Engineering a nanobody against a bacterial DUF5615 domain-containing protein

Target sequence: MLPLLIDENLNHQILRGLRLRLPALDYIVAQNATLRGAADETVLEWAAEHGRILVTHDVNTVPRHAYDRVRADQPMPGVVLVPGNLGVGLAISELATLIECSTTAECVNQVFYLPI

Starting nanobody sequence: QVQLVETGGGLVQTGGSLRLSCKASGRPSGLLSMGWFRQAPGKERDFVAKIITIIGVPTYADSVKGRFTISRDNASNMVYLLMNNLKPEDTAVYYCAAVRLWNVDATRPEDYSYWGQGTQVTVSS

Predicted complex (target, then binder):
């Protein structure tokens, strides 16, 4: 089960549905990790420090910060980009598939853009 | 299901220019790395250039730096390779390649999942 960090602004219906689909889901929500209102760089740094894969709607800004970390040889456990126009049901099924079919090693230095 | 189609190959004189195009179809969203490889007769496929599509960051093989430019057009799902100051040693079949995963250091053919059929580039003296 992939260890996730759920970005503050991820649609709550996606997380709720994912929890129902995967009862053993390993996740932390950013606001519960004192990341409320934090910049993308800070969220990525926290995710890296805790070995967690970031799930976010910030498709326009997070990828550059993730790139900068990889190029600076800084830890980047992985990022999953969920476009805001992706339907909730499809987002849930795509996330569940990624979580079930991927290892943490396969996600290191990777950015996934849903749908796969 | 993803399909890549190259166009723009041909015969050109030394010092000339060509622009290769690669059209992605079939479900091109999520192709986060796209690029070009080339294969001369009797040789392995060599990396030429790639672009991380969602951020527009290019990477080039040393042999083509300063002469070739890779670019993208998000609206048309196109990736281009502008080849200037062509030399006979650039003669090869050029292949478009793509992968659905972001792969910052992907310069090997094994890092790519989808391939076009190739387009011939011939540079004459």
């Amino acid at each position: 089960m992939l260890p996730l960090l759920i970005d503050e602004n991820l649609n709550h219906q996606i997380l709720r549905g994912l929890r129902l689909r995967l009862p053993a889901l390993d996740y932390i929500v950013a606001q519960n990790a004192t990341l409320r209102g934090a910049a993308d760089e800070t969220v990525l740094e926290w995710a890296a420090e805790h070995g967690r894969i970031l799930v976010t709607h910030d498709v326009n800004t997070v990828p550059r910060h993730a790139y900068d970390r990889v190029r600076a040889d800084q830890p980047m456990p992985g990022v999953v980009l969920v476009p805001g126009n992706l339907g909730v049901g499809l987002a849930i099924s795509e996330l569940a598939t990624l979580i079930e079919c991927s290892t943490t090693a396969e996600c290191v230095n990777q950015v996934f853009y849903l749908p796969i | 299901q993803v399909q890549l189609v190259e166009t723009g190959g041909g015969l050109v004189q030394t010092g000339g220019s060509l622009r290769l195009s690669c059209k992605a179809s079939g479900r091109p969203s999520g192709l986060l790395s796209m690029g070009w490889f080339r294969q001369a007769p009797g040789k392995e496929r060599d990396f030429v250039a790639k672009i991380i599509t969602i951020i527009g960051v290019p990477t080039y093989a040393d042999s083509v730096k300063g002469r070739f430019t890779i670019s993208r057009d998000n609206a048309s799902n196109m990736v281009y390779l502008l080849m200037n100051n062509l030399k006979p040693e650039d003669t090869a079949v050029y292949y478009c390649a793509a992968v659905r995963l972001w792969n910052v250091d992907a310069t090997r053919p094994e890092d790519y999942s989808y391939w076009g059929q190739g387009t011939q580039v011939t540079v004459s003296s």

Residues are numbered sequentially along each chain, without an antibody numbering scheme. Nothing was measured: all structures and effects on binding were computed predictions.

The site on the target comprised a helical face (Pro63, Arg64, Tyr67, Val70, Arg71), a strand running from Gln110 to Tyr113, and neighbouring residues including Asn109, Pro115 and Ile116 in loops. The starting nanobody met the helix with Ile52, Ile54, Ile55 and Val57 of CDR2 and Val104 and Asp105 of CDR3. Its Leu32, in CDR1, and Leu101 rested on the strand, while its Trp102 spanned both surfaces. This design was the first reference, the best design so far against which a step was judged.

Step 1. From the prediction, it would seem that p.Gly30Trp left affinity for the target lower. Gly30 in CDR1 had only grazed target Tyr113, and the tryptophan variant could not be placed reliably on the target. There may have been too little room for the large ring. The starting design remained the reference.

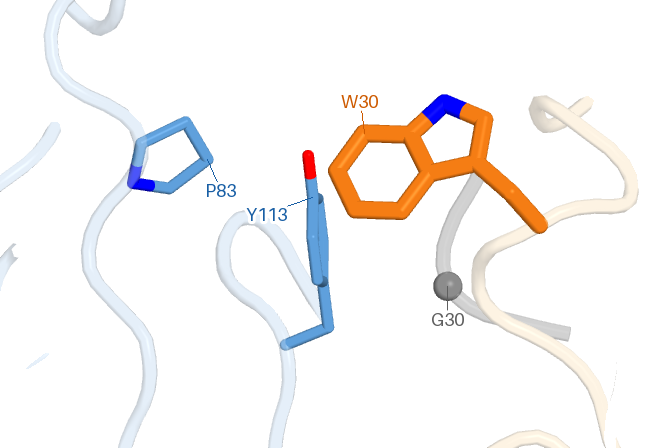
The p.Gly30Trp variant laid onto the earlier design's pose, with the old side chain gray, the new one orange, and target Pro83 and Tyr113 blue. In every panel, a dashed line is a polar contact in that particular model; the description keeps to bonds found in a majority of the models.

Step 2. Following p.Leu101Arg/p.Trp102Phe/p.Asp105Gly, predicted binding was enhanced. Binder Arg101 lay against target Phe112, as leucine had. Binder Phe102 gave up target Ala66 but kept the packing against Pro63, Tyr67 and Val111 and the backbone hydrogen bond to Val111. Removing binder Asp105 broke a salt bridge to target Arg71. Meanwhile, binder Arg100 gained a backbone hydrogen bond with target Tyr113, and binder Asn103 met target Gln110. CDR3 may have settled better along the strand, though no single mutation could be credited. All three were carried forward.

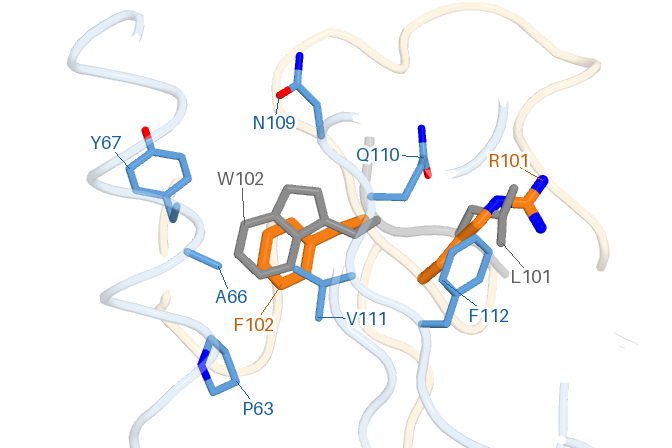
Mutations p.Trp102Phe and p.Leu101Arg with target residues including Pro63, Tyr67, Val111 and Phe112.

Step 3. The p.Ile55Trp change was predicted to hurt binding severely. Binder Ile55 had nestled against target Pro63, Arg64 and Tyr67, its backbone hydrogen-bonded to Arg64. Tryptophan yielded no dependable complex, suggesting that this part of the helix could not accommodate its bulk. Isoleucine was retained.

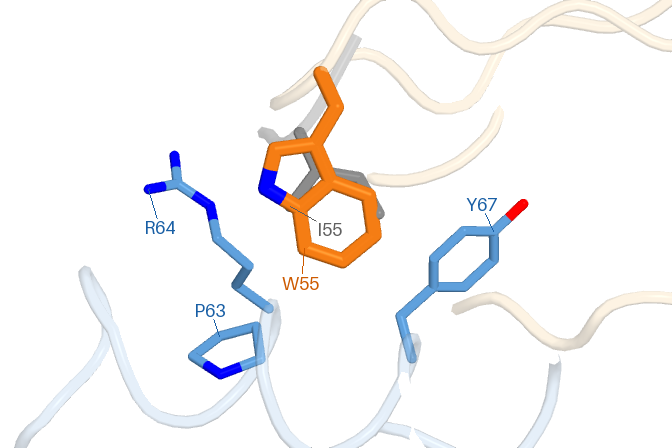
Mutation p.Ile55Trp beside target Pro63, Arg64 and Tyr67.

Step 4. With the reference as the baseline, p.Ile52Leu lowered computed affinity. Either side chain at this CDR2 position touched target Tyr67, so the contacts did not explain the loss. Isoleucine branches nearer the backbone than leucine, a shape that perhaps fitted the ring better. The mutation was dropped.

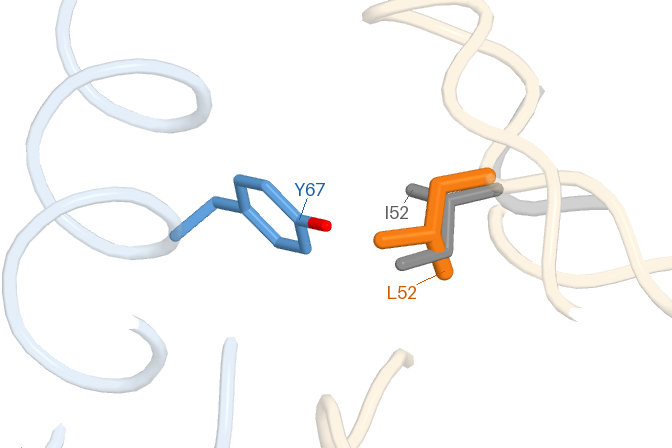
Mutation p.Ile52Leu beside target Tyr67.

Step 5. The p.Arg100Phe variant was modelled as likely to bind more tightly than the reference. This CDR3 position kept its backbone pairing with target Tyr113, while its side chain exchanged a hydrogen bond to the backbone of target Pro115 for packing against Ile116. Binder Arg27 now bonded to that proline's backbone instead. Covering a hydrophobic target side chain with a nonpolar ring plausibly supplied the gain, and the variant became the reference.

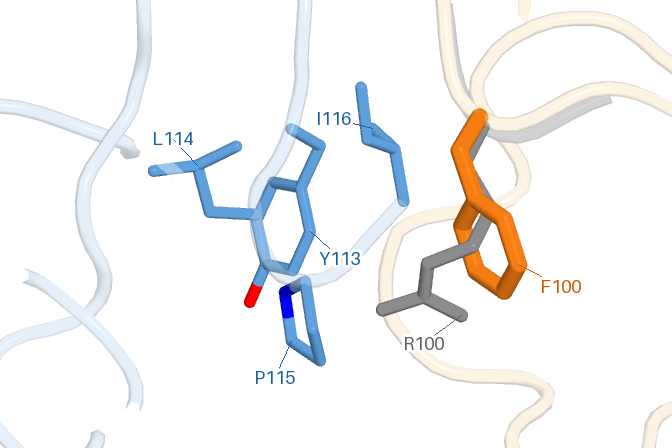
Mutation p.Arg100Phe with target Tyr113, Leu114, Pro115 and Ile116.

Step 6. With p.Pro28Tyr, predicted binding deteriorated against the reference. Neither residue at this CDR1 position made lasting contact with the target, leaving no direct explanation. Proline restricts the backbone and may have helped shape the loop. It was kept.

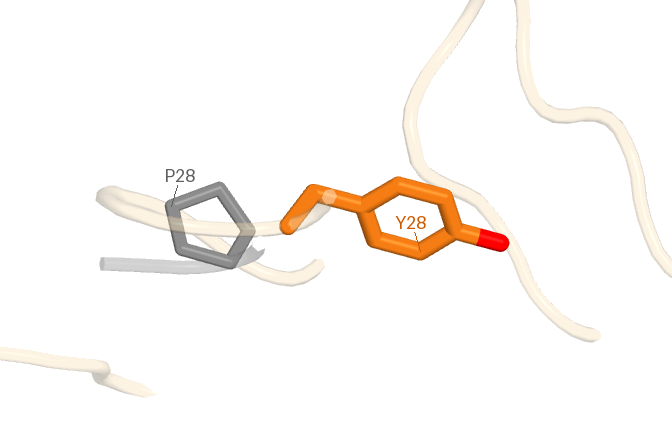
Mutation p.Pro28Tyr, with no target residue near enough to draw.

Step 7. It would seem that p.Gly30Pro/p.Arg101Ser/p.Phe102Gly left modelled affinity far lower. Binder Gly102 preserved the backbone bond to target Val111 but lost the ring's packing against Pro63, Tyr67 and Val111. Binder Ile54 also parted from target Pro63, and binder Ile55 from target Tyr67. New contacts did not compensate, among them binder Pro30 against target Tyr113 and hydrogen bonds from binder Ser101, Thr59 and Val104 to target Tyr113, Tyr67 and Asn109, respectively. Emptying the hydrophobic centre was a plausible cause, although this step did not isolate it. None of the mutations was kept.

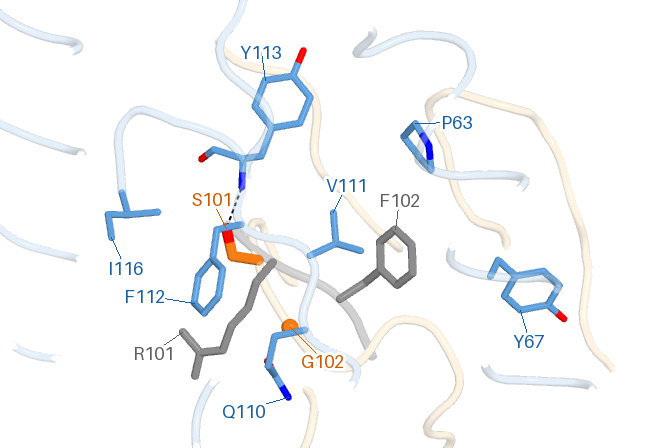
Mutations p.Phe102Gly and p.Arg101Ser with target residues including Pro63, Tyr67, Val111, Phe112 and Tyr113.

Step 8. The p.Phe100Ala change hurt predicted binding. Alanine maintained the backbone bond with target Tyr113 but was too short to reach Ile116. This supported the inference that side-chain packing here added to what the backbone provided, and phenylalanine stayed.

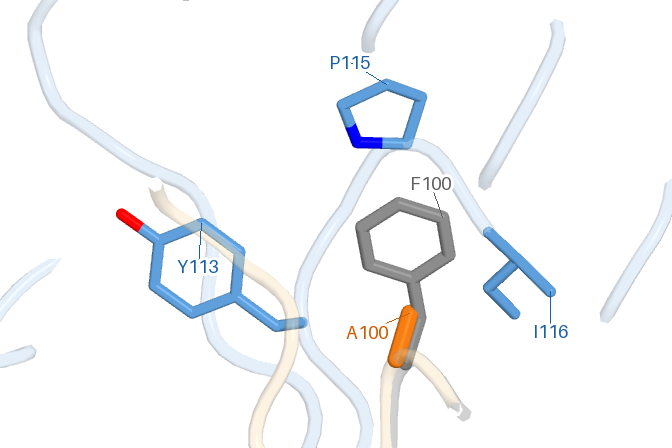
Mutation p.Phe100Ala near target Tyr113, Pro115 and Ile116.

Step 9. Relative to the reference, p.Leu32Met/p.Phe100Leu/p.Arg101Ile sharply lowered expected affinity. Binder Leu32 had covered target Val111 and Tyr113, while binder Phe100 and Arg101 had met target Ile116 and Phe112, respectively. The variant had no trustworthy binding arrangement. Since all the replacements were nonpolar, hydrophobicity alone appeared insufficient along this surface, but the loss could not be assigned to any one of them. The set was discarded.

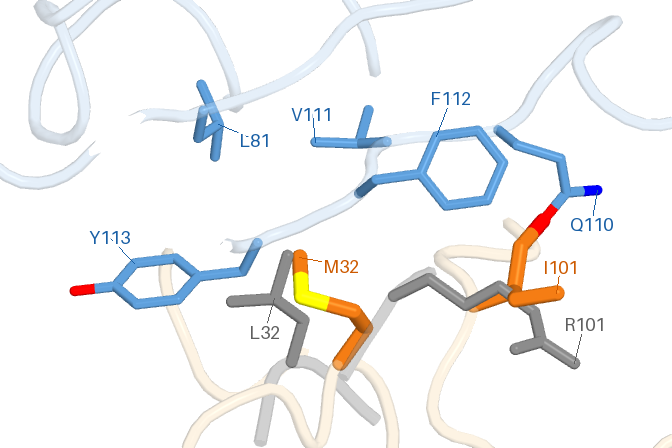
Mutations p.Leu32Met and p.Arg101Ile with target Leu81 and Gln110 through Tyr113.

Step 10. The p.Gly30Arg variant was predicted to be a much looser binder than the reference. Where glycine had scarcely reached target Tyr113, arginine pressed against both it and Pro115, and binder Arg27 lost its hydrogen bond to the backbone of target Pro115. Together with the tryptophan result, this suggested that a large side chain here disturbed the seating of CDR1. Glycine was retained.

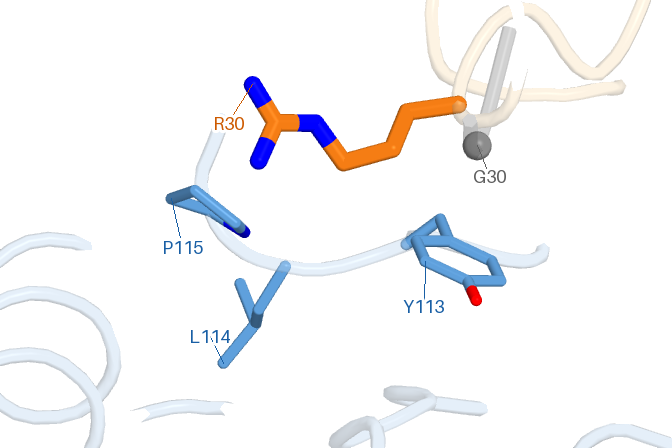
Mutation p.Gly30Arg beside target Tyr113, Leu114 and Pro115.

Step 11. With p.Phe100Trp, computed binding fell below that of the reference. Tryptophan preserved the backbone bond to target Tyr113 and the packing against Ile116, and also reached target Phe112. The contacts therefore did not account for the decline. Since alanine had also fared worse, phenylalanine seemed to offer a suitable size and shape, and it remained.

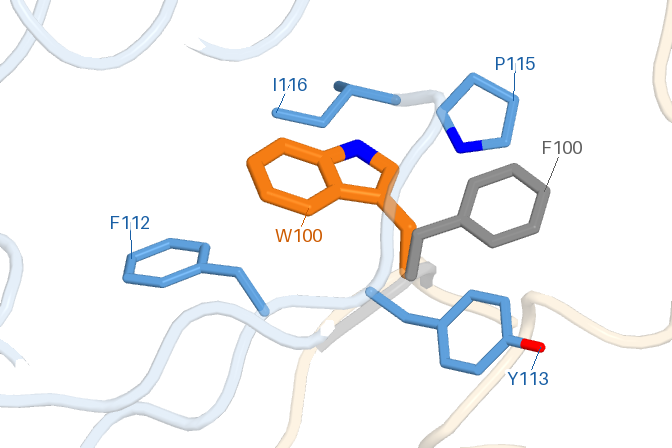
Mutation p.Phe100Trp with target Phe112, Tyr113, Pro115 and Ile116.

Step 12. After p.Gly56Asp, predicted binding improved over the reference. Neither glycine nor aspartate at this CDR2 position touched the target consistently, so no contact explained the gain. An effect on loop conformation or overall charge was possible. The mutation was carried forward.

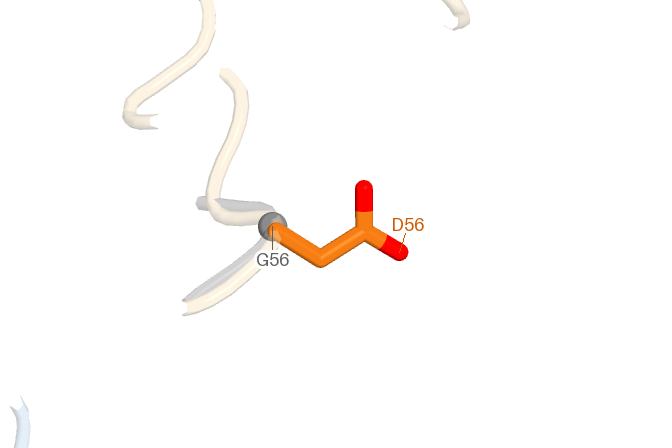
Mutation p.Gly56Asp, with no target residue within drawing distance.

Step 13. It would seem that p.Phe100Arg/p.Phe102Leu/p.Pro109Glu left predicted affinity much lower. Binder Arg100 only skimmed the surface, without the backbone bond to target Tyr113 or firm packing against Ile116. Binder Leu102 held on to target Val111 but no longer reached Pro63 or Tyr67. Binder position 109 made no stable contact before or after. Binder Arg27 and Asn103 also let go of target Pro115 and Asn109, respectively. Losing both rings probably loosened CDR3, though the individual effects were inseparable. The reference stood.

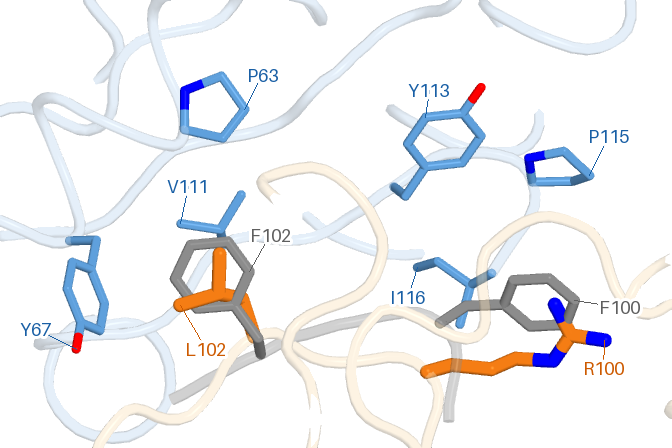
Mutations p.Phe102Leu and p.Phe100Arg with target Pro63, Tyr67, Val111, Tyr113, Pro115 and Ile116.

Step 14. Following p.Phe102Tyr, modelled binding was essentially unaltered. Tyrosine reproduced the contacts of phenylalanine and added hydrogen bonds to the backbone of target Pro63 and Tyr67, while binder Ile54 gained contact with target Val59. The cost of removing water from the hydroxyl may have offset the new bonds. Phenylalanine was kept.

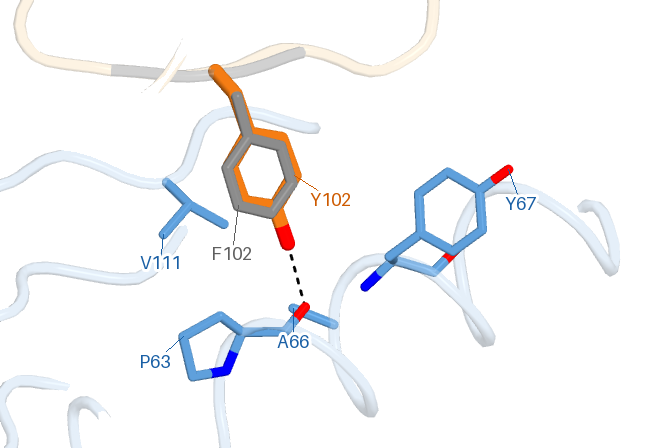
Mutation p.Phe102Tyr among target Pro63, Ala66, Tyr67 and Val111.

Step 15. The p.Val104Thr change was predicted to hurt binding greatly. Binder Val104 had rested against target Tyr67 and Val70, whereas the variant could not be positioned with confidence. Threonine resembles valine in shape but has a hydroxyl in place of a methyl, so polarity on a hydrophobic patch was the likely problem. Valine stayed.

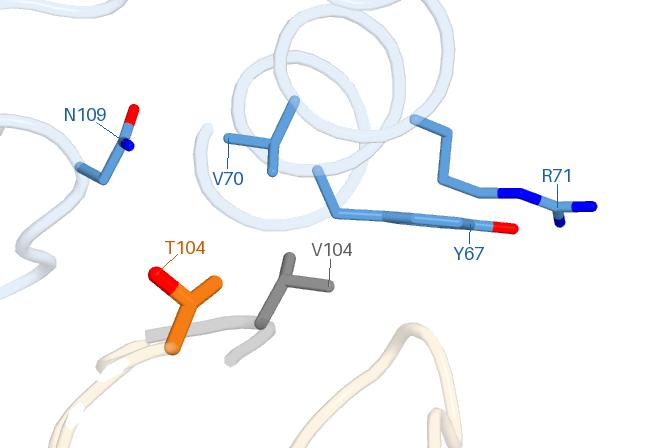
Mutation p.Val104Thr near target Tyr67, Val70, Arg71 and Asn109.

The best design overall emerged from step 12 and carried p.Gly56Asp/p.Arg100Phe/p.Leu101Arg/p.Trp102Phe/p.Asp105Gly. It was predicted to bind far better than the starting nanobody, and its interface was modelled with confidence.

Final nanobody sequence: QVQLVETGGGLVQTGGSLRLSCKASGRPSGLLSMGWFRQAPGKERDFVAKIITIIDVPTYADSVKGRFTISRDNASNMVYLLMNNLKPEDTAVYYCAAVFRFNVGATRPEDYSYWGQGTQVTVSS

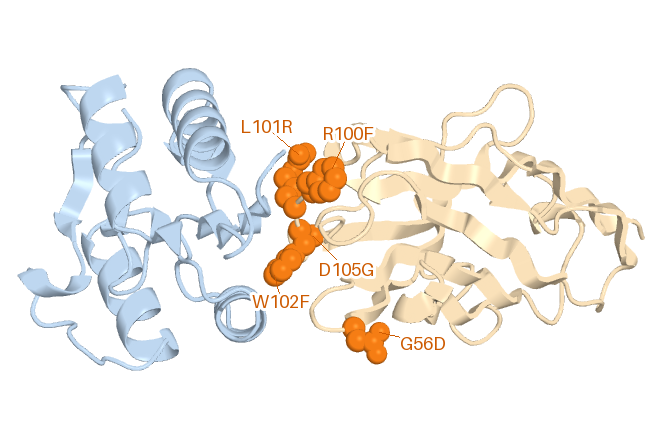
The whole final complex, with the target pale blue, the binder pale orange, and side chains that differ from the start as orange spheres.

The predictions favored a binder that paired its CDR3 backbone with target Val111 and Tyr113 and surrounded those bonds with well-fitted hydrophobic side chains. Binder position 100 did best with phenylalanine against target Ile116. Binder position 102 accepted phenylalanine or tyrosine between helix and strand, and position 104 preferred nonpolar valine against target Tyr67 and Val70. The branched side chains of binder Ile52, Ile54, Ile55 and Val57 covered the helix, while binder Arg27, Leu32, Arg101 and Asn103 lined the strand and its flanking loops. Aspartate was favored at binder position 56 despite making no lasting contact.

The predictions disfavored bulk at binder positions 30 and 55, leucine at 52, tyrosine in place of Pro28, alanine or tryptophan at 100, a hydroxyl at 104, and combinations that removed the ring at 100 or 102. On this target they appeared to reward close fit more than additional contacts.